# A nanobody against a ClpX-type ZB domain-containing protein

The nanobody covers a mixed surface on its target, a ClpX-type ZB domain-containing protein, where hydrophobic side chains from strands and a short helix lie among mostly basic residues.

Target sequence: MSYTFKKTITKRWEVTQVALNFMNFGDFYRVRQDKKKCELCNRDFTEEDMAHLAFVKGKKNHLICTKCATEAVEGGAKSFDRRDKDV

Starting nanobody: QVQLVESGGGSVQAGGSLRLSCAASGYTDSILFIAWFRQAPGKGDERVAVINIRIGKTNYADSVKGRFTISQDNAKNTVYLQMNSLKPEDTALYYCASLSEPEPDDFEINWGQGTQVTVSS

Computed backbone of the complex, before any changes:
């Protein structure tokens, strides 16, 4: 008996910080060829896209696209930069 | 656990040149990229240059392209920023940052303290 089951899972990650504008995806890909997609929205990167790092509470950090990075910062995640921060 | 120390900043007249150094120490074997950023008063941070330590490929912000050059030492523990044709708008705190992968899929970013560059008209 063969049965196909479809299950939709909504990913929900708490992104606390984002490192912005550090590298282009093409440069990153040359060191990690196994990463091709934004890990939040699954959009494929192009060579000229900026690749950002999302710091997710309780998980390893993830490679994300500019759109997801912008949404995270606008939604309350801190941008990871050198500005004066109290922490 | 990478530590970064910048040097070479100072005051210079417009049209002049400066060379900044970013010396890396600690667990440097895991470094993938080193970038130079700058922060001018009242402005956000700007990445001015980045180098892929593994292959030597570079990228620049449009605002500095043709004037600034990022390079690395043969020992690969020091990265330089050669700044030519300096303008008053280049005045900023310049700092380097590293992106490293000490464990698989566990990226780290480390920041230097910065070195001041002041360009007088």
């Amino acid at each position: 008996m063969s049965y196909t089951f479809k299950k939709t899972i909504t990913k929900r990650w708490e992104v606390t910080q984002v490192a912005l504008n550090f590298m282009n995806f093409g440069d990153f890909y040359r060191v990690r060829q196994d990463k091709k997609k934004c890990e939040l929205c699954n959009r494929d990167f192009t060579e000229e896209d900026m690749a950002h790092l999302a710091f997710v509470k309780g998980k390893k950090n993830h490679l994300i696209c500019t759109k997801c990075a912008t949404e995270a910062v606008e939604g309350g995640a801190k941008s990871f930069d050198r500005r004066d921060k109290d922490v | 656990q990478v530590q970064l120390v910048e040097s070479g900043g100072g005051s210079v007249q417009a049209g002049g040149s400066l060379r900044l150094s970013c010396a890396a120490s600690g667990y440097t074997d895991s470094i993938l990229f080193i970038a130079w950023f700058r922060q001018a008063p009242g402005k956000g941070d700007e990445r001015v240059a980045v180098i892929n330590i593994r292959i030597g490929k570079t990228n620049y912000a449009d605002s500095v392209k043709g004037r600034f050059t990022i390079s690395q030492d043969n020992a690969k523990n020091t990265v330089y920023l050669q700044m030519n044709s300096l303008k008053p708008e280049d005045t900023a705190l310049y700092y380097c940052a590293s992106l490293s992968e000490p464990e698989p899929d566990d990226f780290e970013i480390n920041w230097g303290q910065g070195t001041q560059v002041t360009v007088s008209s």

Initially, the binder's CDR3 meets target F22, M23, F28, L53 and F80 and forms salt bridges with R32 and K35. CDR1 and CDR2 reach target D27 and V31, and the framework lies against F22 and R82. Numbering is sequential along each chain, not by an antibody scheme.

Every structure and outcome here comes from computer prediction, with nothing measured in an assay. Mutations are always in the binder, and each variant is built on and compared with the baseline, the best design so far.

## L32A/D105E

What does L32A/D105E do to the starting design?

Prediction: A loss, with no reliable pose. In the baseline, CDR1's L32 only grazes target V31, while CDR3's D105 forms salt bridges with target R32 and K35. Glutamate keeps the charge but carries it farther out, which may fit less well.

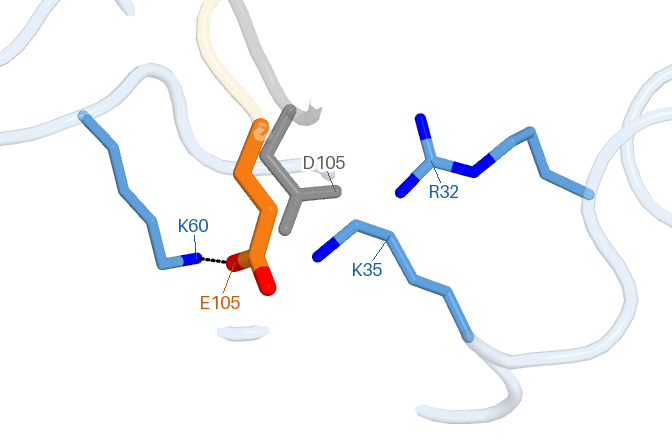
D105E beside target R32, K35 and K60, with the old side chain gray, the new one orange and target residues blue. These views use one predicted model apiece and draw its polar contacts as dashes; the discussion ignores those that don't recur across predictions.

## L99F/F107L

Can CDR3 swap leucine and phenylalanine through L99F/F107L?

Prediction: The variant scores below the baseline and cannot be placed confidently. L99 normally rests on target F22, M23 and L53, and F107 on F28, L53 and N61. Both sites stay hydrophobic, which suggests that shape matters too.

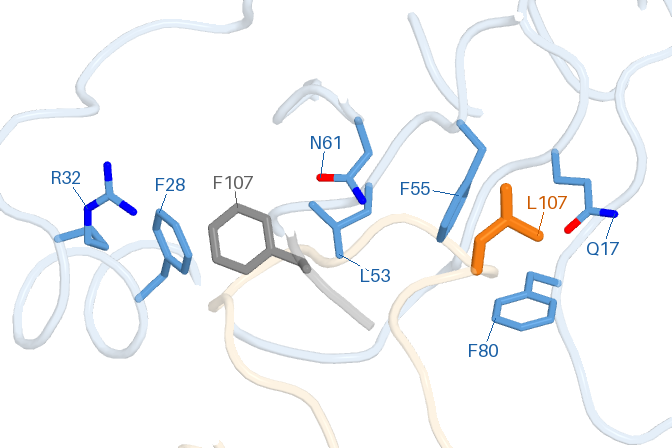
F107L laid onto the earlier pose, near target F28, R32, L53 and N61.

## F33L/E108H/I109V

How does F33L/E108H/I109V fare across CDR1 and CDR3?

Prediction: It comes out ahead and becomes the baseline. The pose shifts: residue 33 trades target F22 and D27 for V31 while keeping M23, residue 109 moves from target F80 to F22, and H108 brushes L53 and N61. Binder R47 replaces K57 as the salt-bridge partner of target D27, and binder D45 pairs with target R82. The smaller hydrophobic side chains may permit this reseating, though no mutation is tested alone.

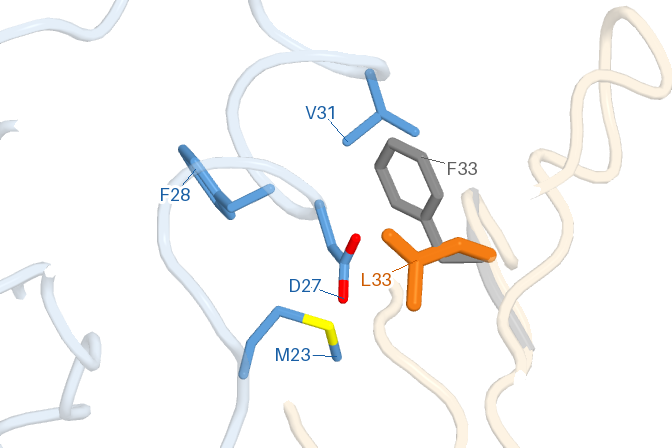
F33L near target M23, D27, F28 and V31, with the old binder laid onto the new pose.

## L99Y/P104E/D105E

What follows from L99Y/P104E/D105E in CDR3?

Prediction: A large loss, leaving the pose uncertain. Tyrosine puts a bulky, polar-tipped ring where L99 meets target F22 and F28. P104, whose backbone hydrogen-bonds to target K60, gives up its rigidity, and the acid facing target R32 and K35 lengthens. Any of these could unsettle the loop.

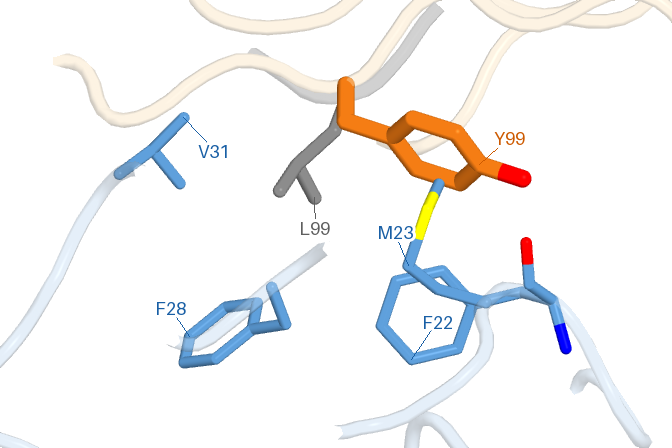
L99Y laid onto the earlier pose, among target F22, M23, F28 and V31.

## L32I/L99I/D105T

How do the beta-branched side chains of L32I/L99I/D105T compare?

Prediction: They score far below the baseline, without a dependable pose. Threonine cannot replace D105's salt bridges to target R32 and K35. The isoleucines also reshape the side chains that meet target V31 (from L32) and F22 and F28 (from L99), so charge may be only part of the cause.

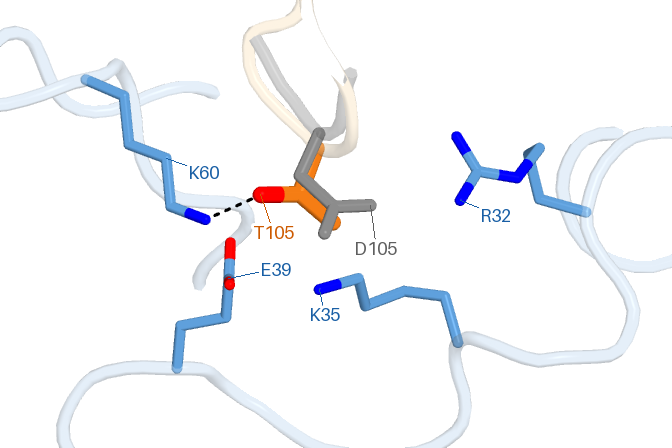
D105T with target R32, K35, E39 and K60.

## F107Y/H108E

What is the effect of F107Y/H108E?

Prediction: Strongly negative, and no clear binding mode emerges. F107 lies against target F28, R32 and K35, where an added hydroxyl may be hard to accommodate. H108 has only slight contact with the target, but its return to glutamate could contribute.

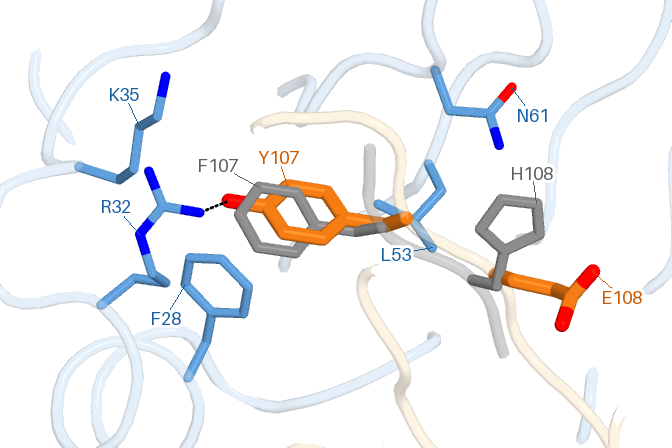
F107Y and H108E near target F28, R32, K35, L53 and N61.

## L33E/K57R/F107L

Where does L33E/K57R/F107L land, with a mutation in each CDR?

Prediction: Far behind, with its placement unresolved. Glutamate brings a charge to where L33 meets hydrophobic target M23 and V31, and leucine removes the ring beside target F28. These seem likelier causes than the conservative change at K57, which has no stable target contact.

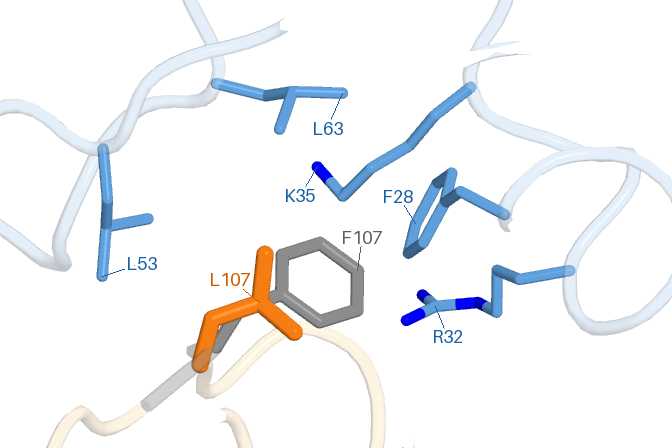
F107L among target F28, R32, K35, L53 and L63.

## V50I/T58G

What does V50I/T58G do in CDR2?

Prediction: A gain, and both mutations carry forward. Residue 50 touches target D27 before and after, while residue 58 has no lasting contact in either form. In the framework, D45 gains contact with target R83 and W111 leaves target D81. Isoleucine may fill the space better, but the contacts do not clearly explain the gain.

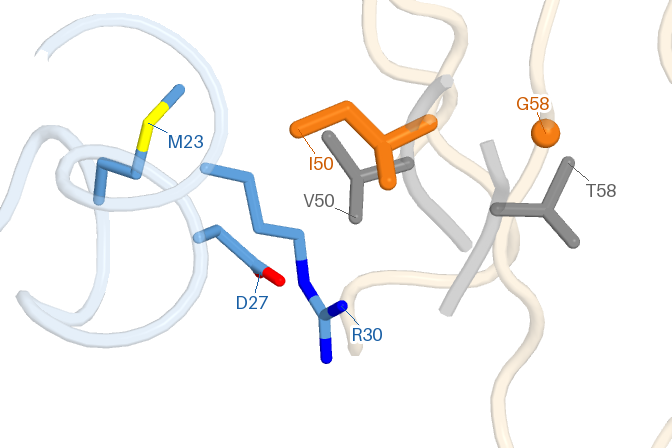
V50I and T58G, shown with target M23, D27 and R30.

## L32I/L99A/V109T

How does the binder respond to L32I/L99A/V109T?

Prediction: The effect is strongly negative, and no pose is trustworthy. Alanine strips away most of the side chain touching target F22 and F28, threonine adds a hydroxyl where V109 meets F22 and L53, and I32 alters the shape facing V31. Poorer coverage of the hydrophobic patch is a plausible cause.

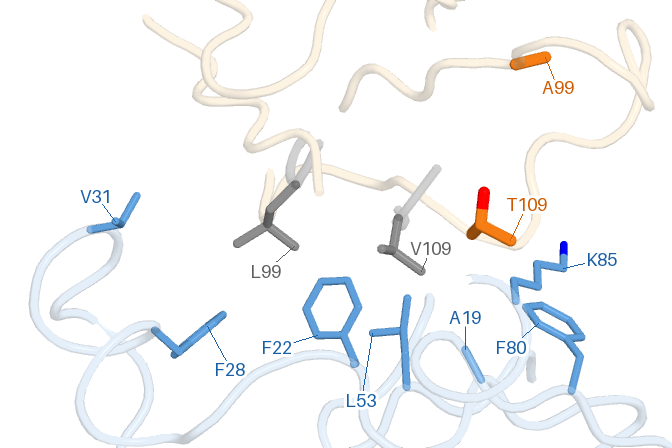
V109T and L99A around target F22, F28, V31, L53 and F80.

## F107W/H108E/V109I

What comes of F107W/H108E/V109I, at consecutive CDR3 positions?

Prediction: A large loss, although the complex still forms in the model. W107 keeps target F28, K35 and the backbone hydrogen bond to N61, but loses R32 and L53. I109 retains target F22 and also loses L53, and E108 makes no steady contact. Framework Y95 and W111 leave target R82 and F22, respectively. The larger side chains may keep the loop from seating closely.

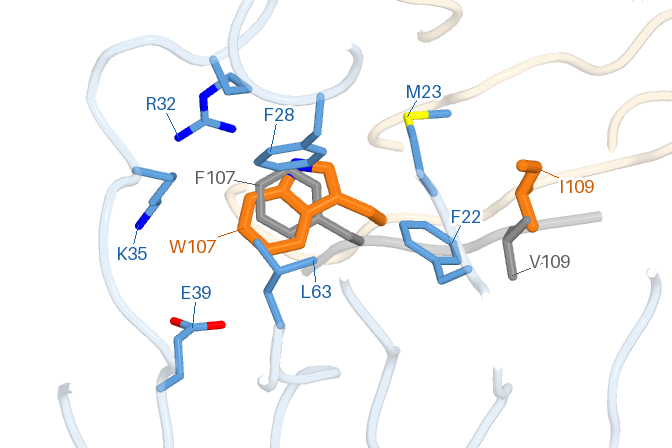
F107W and V109I near target F22, M23, F28, R32 and K35.

## I50L/N52R

How does I50L/N52R in CDR2 compare with the baseline?

Prediction: It scores above it and takes its place. L50 keeps target D27 and adds R30. Where N52 touches only target V31, R52 also lies along R30 and hydrogen-bonds to its backbone. Binder G112 gains a backbone hydrogen bond to target R82. Broader contact with the helix may explain the gain, with arginine's reach apparently outweighing its like charge to R30.

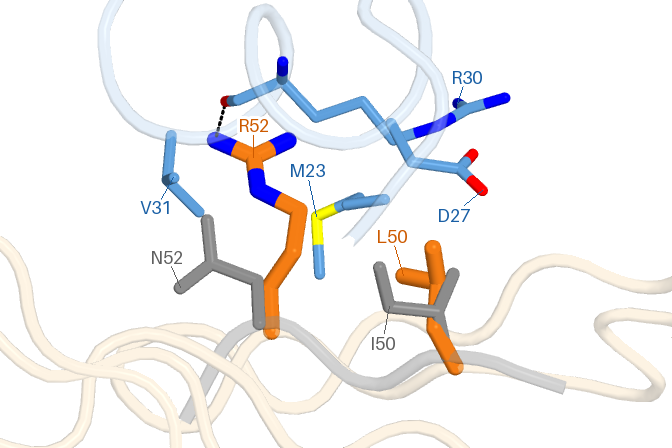
N52R and I50L beside target M23, D27, R30 and V31.

## P104I/F107T

What happens to CDR3 with P104I/F107T?

Prediction: The variant falls far behind and finds no convincing pose. Threonine is probably too small to span target F28, R32, K35 and L53 as F107 does. P104 hardly reaches target K60, but replacing it could loosen the loop.

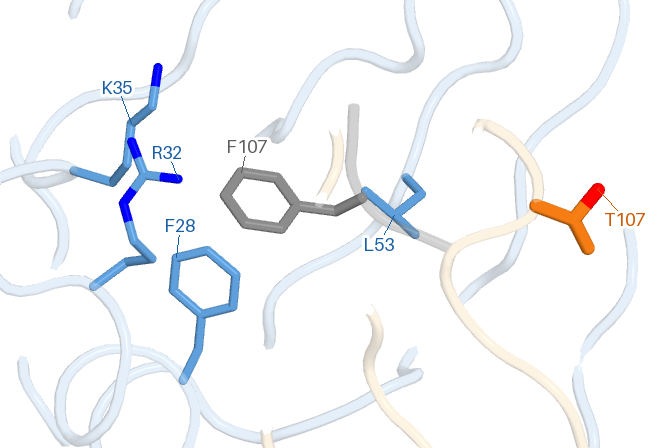
F107T laid onto the earlier pose, among target F28, R32, K35 and L53.

## L50P/N59R

What does L50P/N59R bring to CDR2?

Prediction: A large loss. P50 keeps target D27 but loses R30. R59 touches R30 as asparagine does and adds a salt bridge to D27, yet its charge sits close to R30's. The framework also shifts, with Q39 and D45 leaving target R83 and D45 pairing with R82. Repulsion, or proline distorting the binder's strand, may outweigh the new salt bridges.

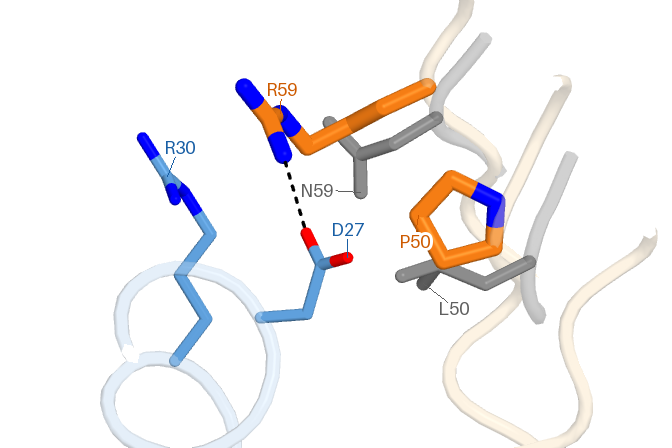
N59R and L50P facing target D27 and R30.

## L99F/F107M

How does the hydrophobic pair L99F/F107M perform?

Prediction: It scores far below the baseline, with no well-defined pose. L99 now sits against target M23 and F28, and F107 also touches F28. A ring at 99 may crowd this spot, while flexible methionine may be a poor substitute for the flat ring at 107.

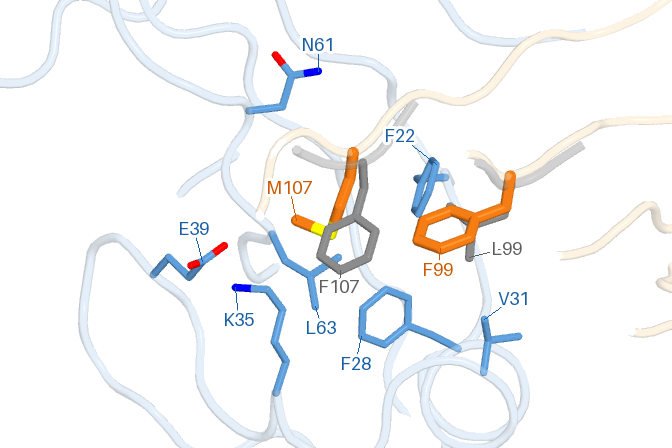
F107M and L99F near target F22, F28, V31, K35 and N61.

## N59S/D106G

What is the result of shortening side chains with N59S/D106G?

Prediction: A strongly negative effect, with the binder's position in doubt. N59 in CDR2 rests on target R30, while D106 in CDR3 lies against target K60 and hydrogen-bonds to the backbone of N61. Glycine removes that side chain and adds flexibility, possibly releasing this edge of the loop.

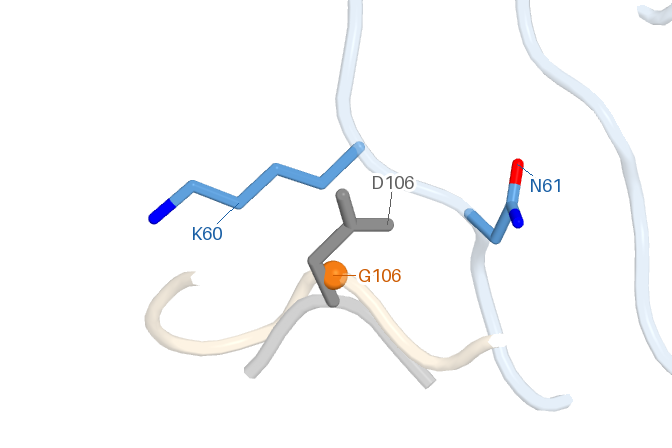
D106G next to target K60 and N61.

## L99I/E101T/D106S

Where does L99I/E101T/D106S leave the design?

Prediction: Far behind the baseline, lacking a credible pose. CDR3 gives up both E101, which forms a salt bridge with target R32, and D106, beside target K60. Less negative charge probably suits this basic surface poorly, though isoleucine may also fit less well against target M23 and F28.

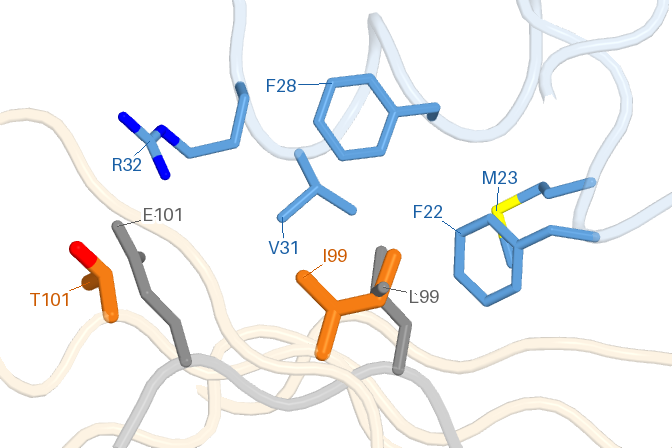
L99I and E101T with target F22, M23, F28, V31 and R32.

## D105E/V109S

What changes with D105E/V109S?

Prediction: The variant keeps a pose but takes a large loss. E105 retains the salt bridge to target K35, loses the one to R32 and lies near the like charge of D34. S109 touches target F22 but no longer L53, which binder F107 also leaves. Both charge pairing and hydrophobic packing appear to suffer.

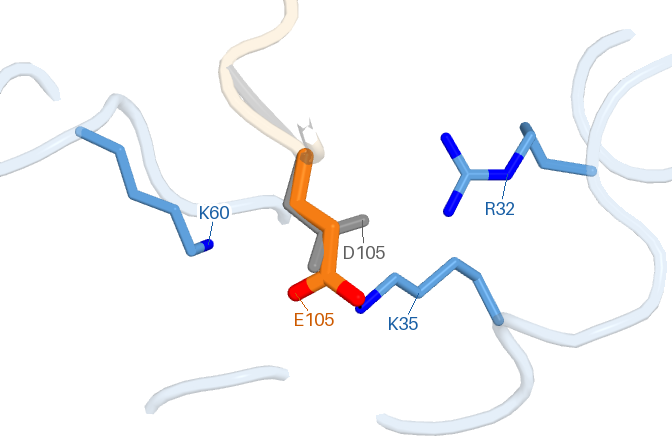
D105E alongside target R32, K35 and K60.

## L99F/E101D/D106S

How does CDR3 take L99F/E101D/D106S?

Prediction: It comes out far behind, and the pose is unsettled. Aspartate keeps E101's charge but may fall short of target R32. Phenylalanine adds bulk at target M23 and F28, and serine may not replace D106's contacts with K60 and N61. Their separate effects are unknown.

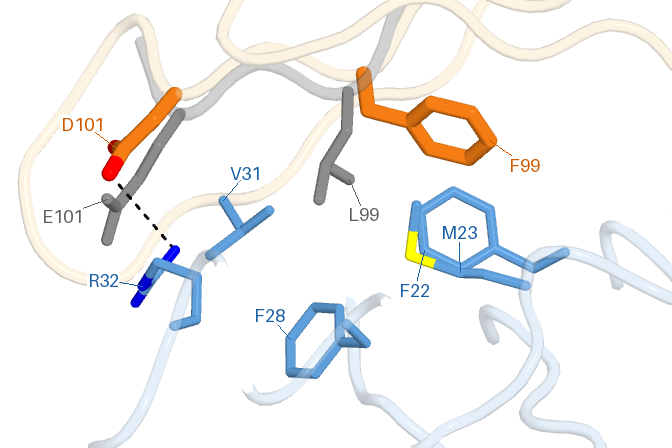
L99F and E101D near target F22, M23, F28, V31 and R32.

## What this target wants from a binder

The best design carries F33L/V50L/N52R/T58G/E108H/I109V. It scores far above the start in the prediction, with moderate confidence in its interface.

Final nanobody: QVQLVESGGGSVQAGGSLRLSCAASGYTDSILLIAWFRQAPGKGDERVALIRIRIGKGNYADSVKGRFTISQDNAKNTVYLQMNSLKPEDTALYYCASLSEPEPDDFHVNWGQGTQVTVSS

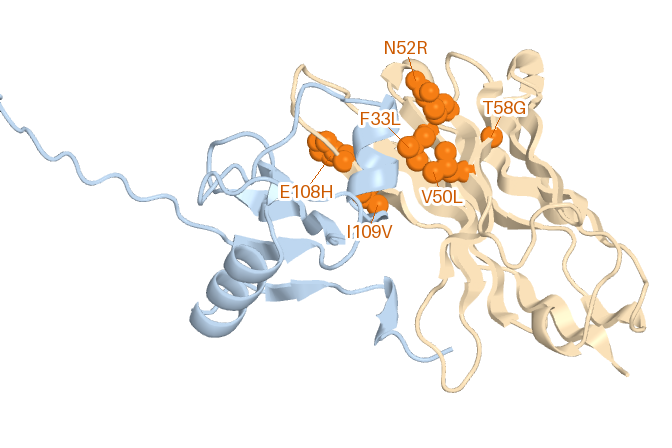
The whole final complex, with the target pale blue, the binder pale orange and side chains that differ from the start as orange spheres.

The predictions favor a closely fitted hydrophobic core: binder L33 on target M23 and V31, L99 on M23 and F28, F107 on F28 and L53, and V109 on F22 and L53. Around it, they favor CDR3 acids of the original length, with E101 facing target R32, D105 between R32 and K35, and D106 at K60 and N61.

Along the target helix, the favored design has leucine at 50 against D27 and R30, and arginine at 52 reaching R30's backbone. Framework R47 pairs with target D27, while Q39, D45, Y95 and residues 111 to 113 hold target R82 and R83.

The predictions disfavor replacing L99 or F107, even with other hydrophobic residues, as well as polar side chains at 33 or 109, altered CDR3 acids, and proline at 50 combined with arginine at 59. Since every variant combines mutations, these preferences are inferred from patterns and not established position by position.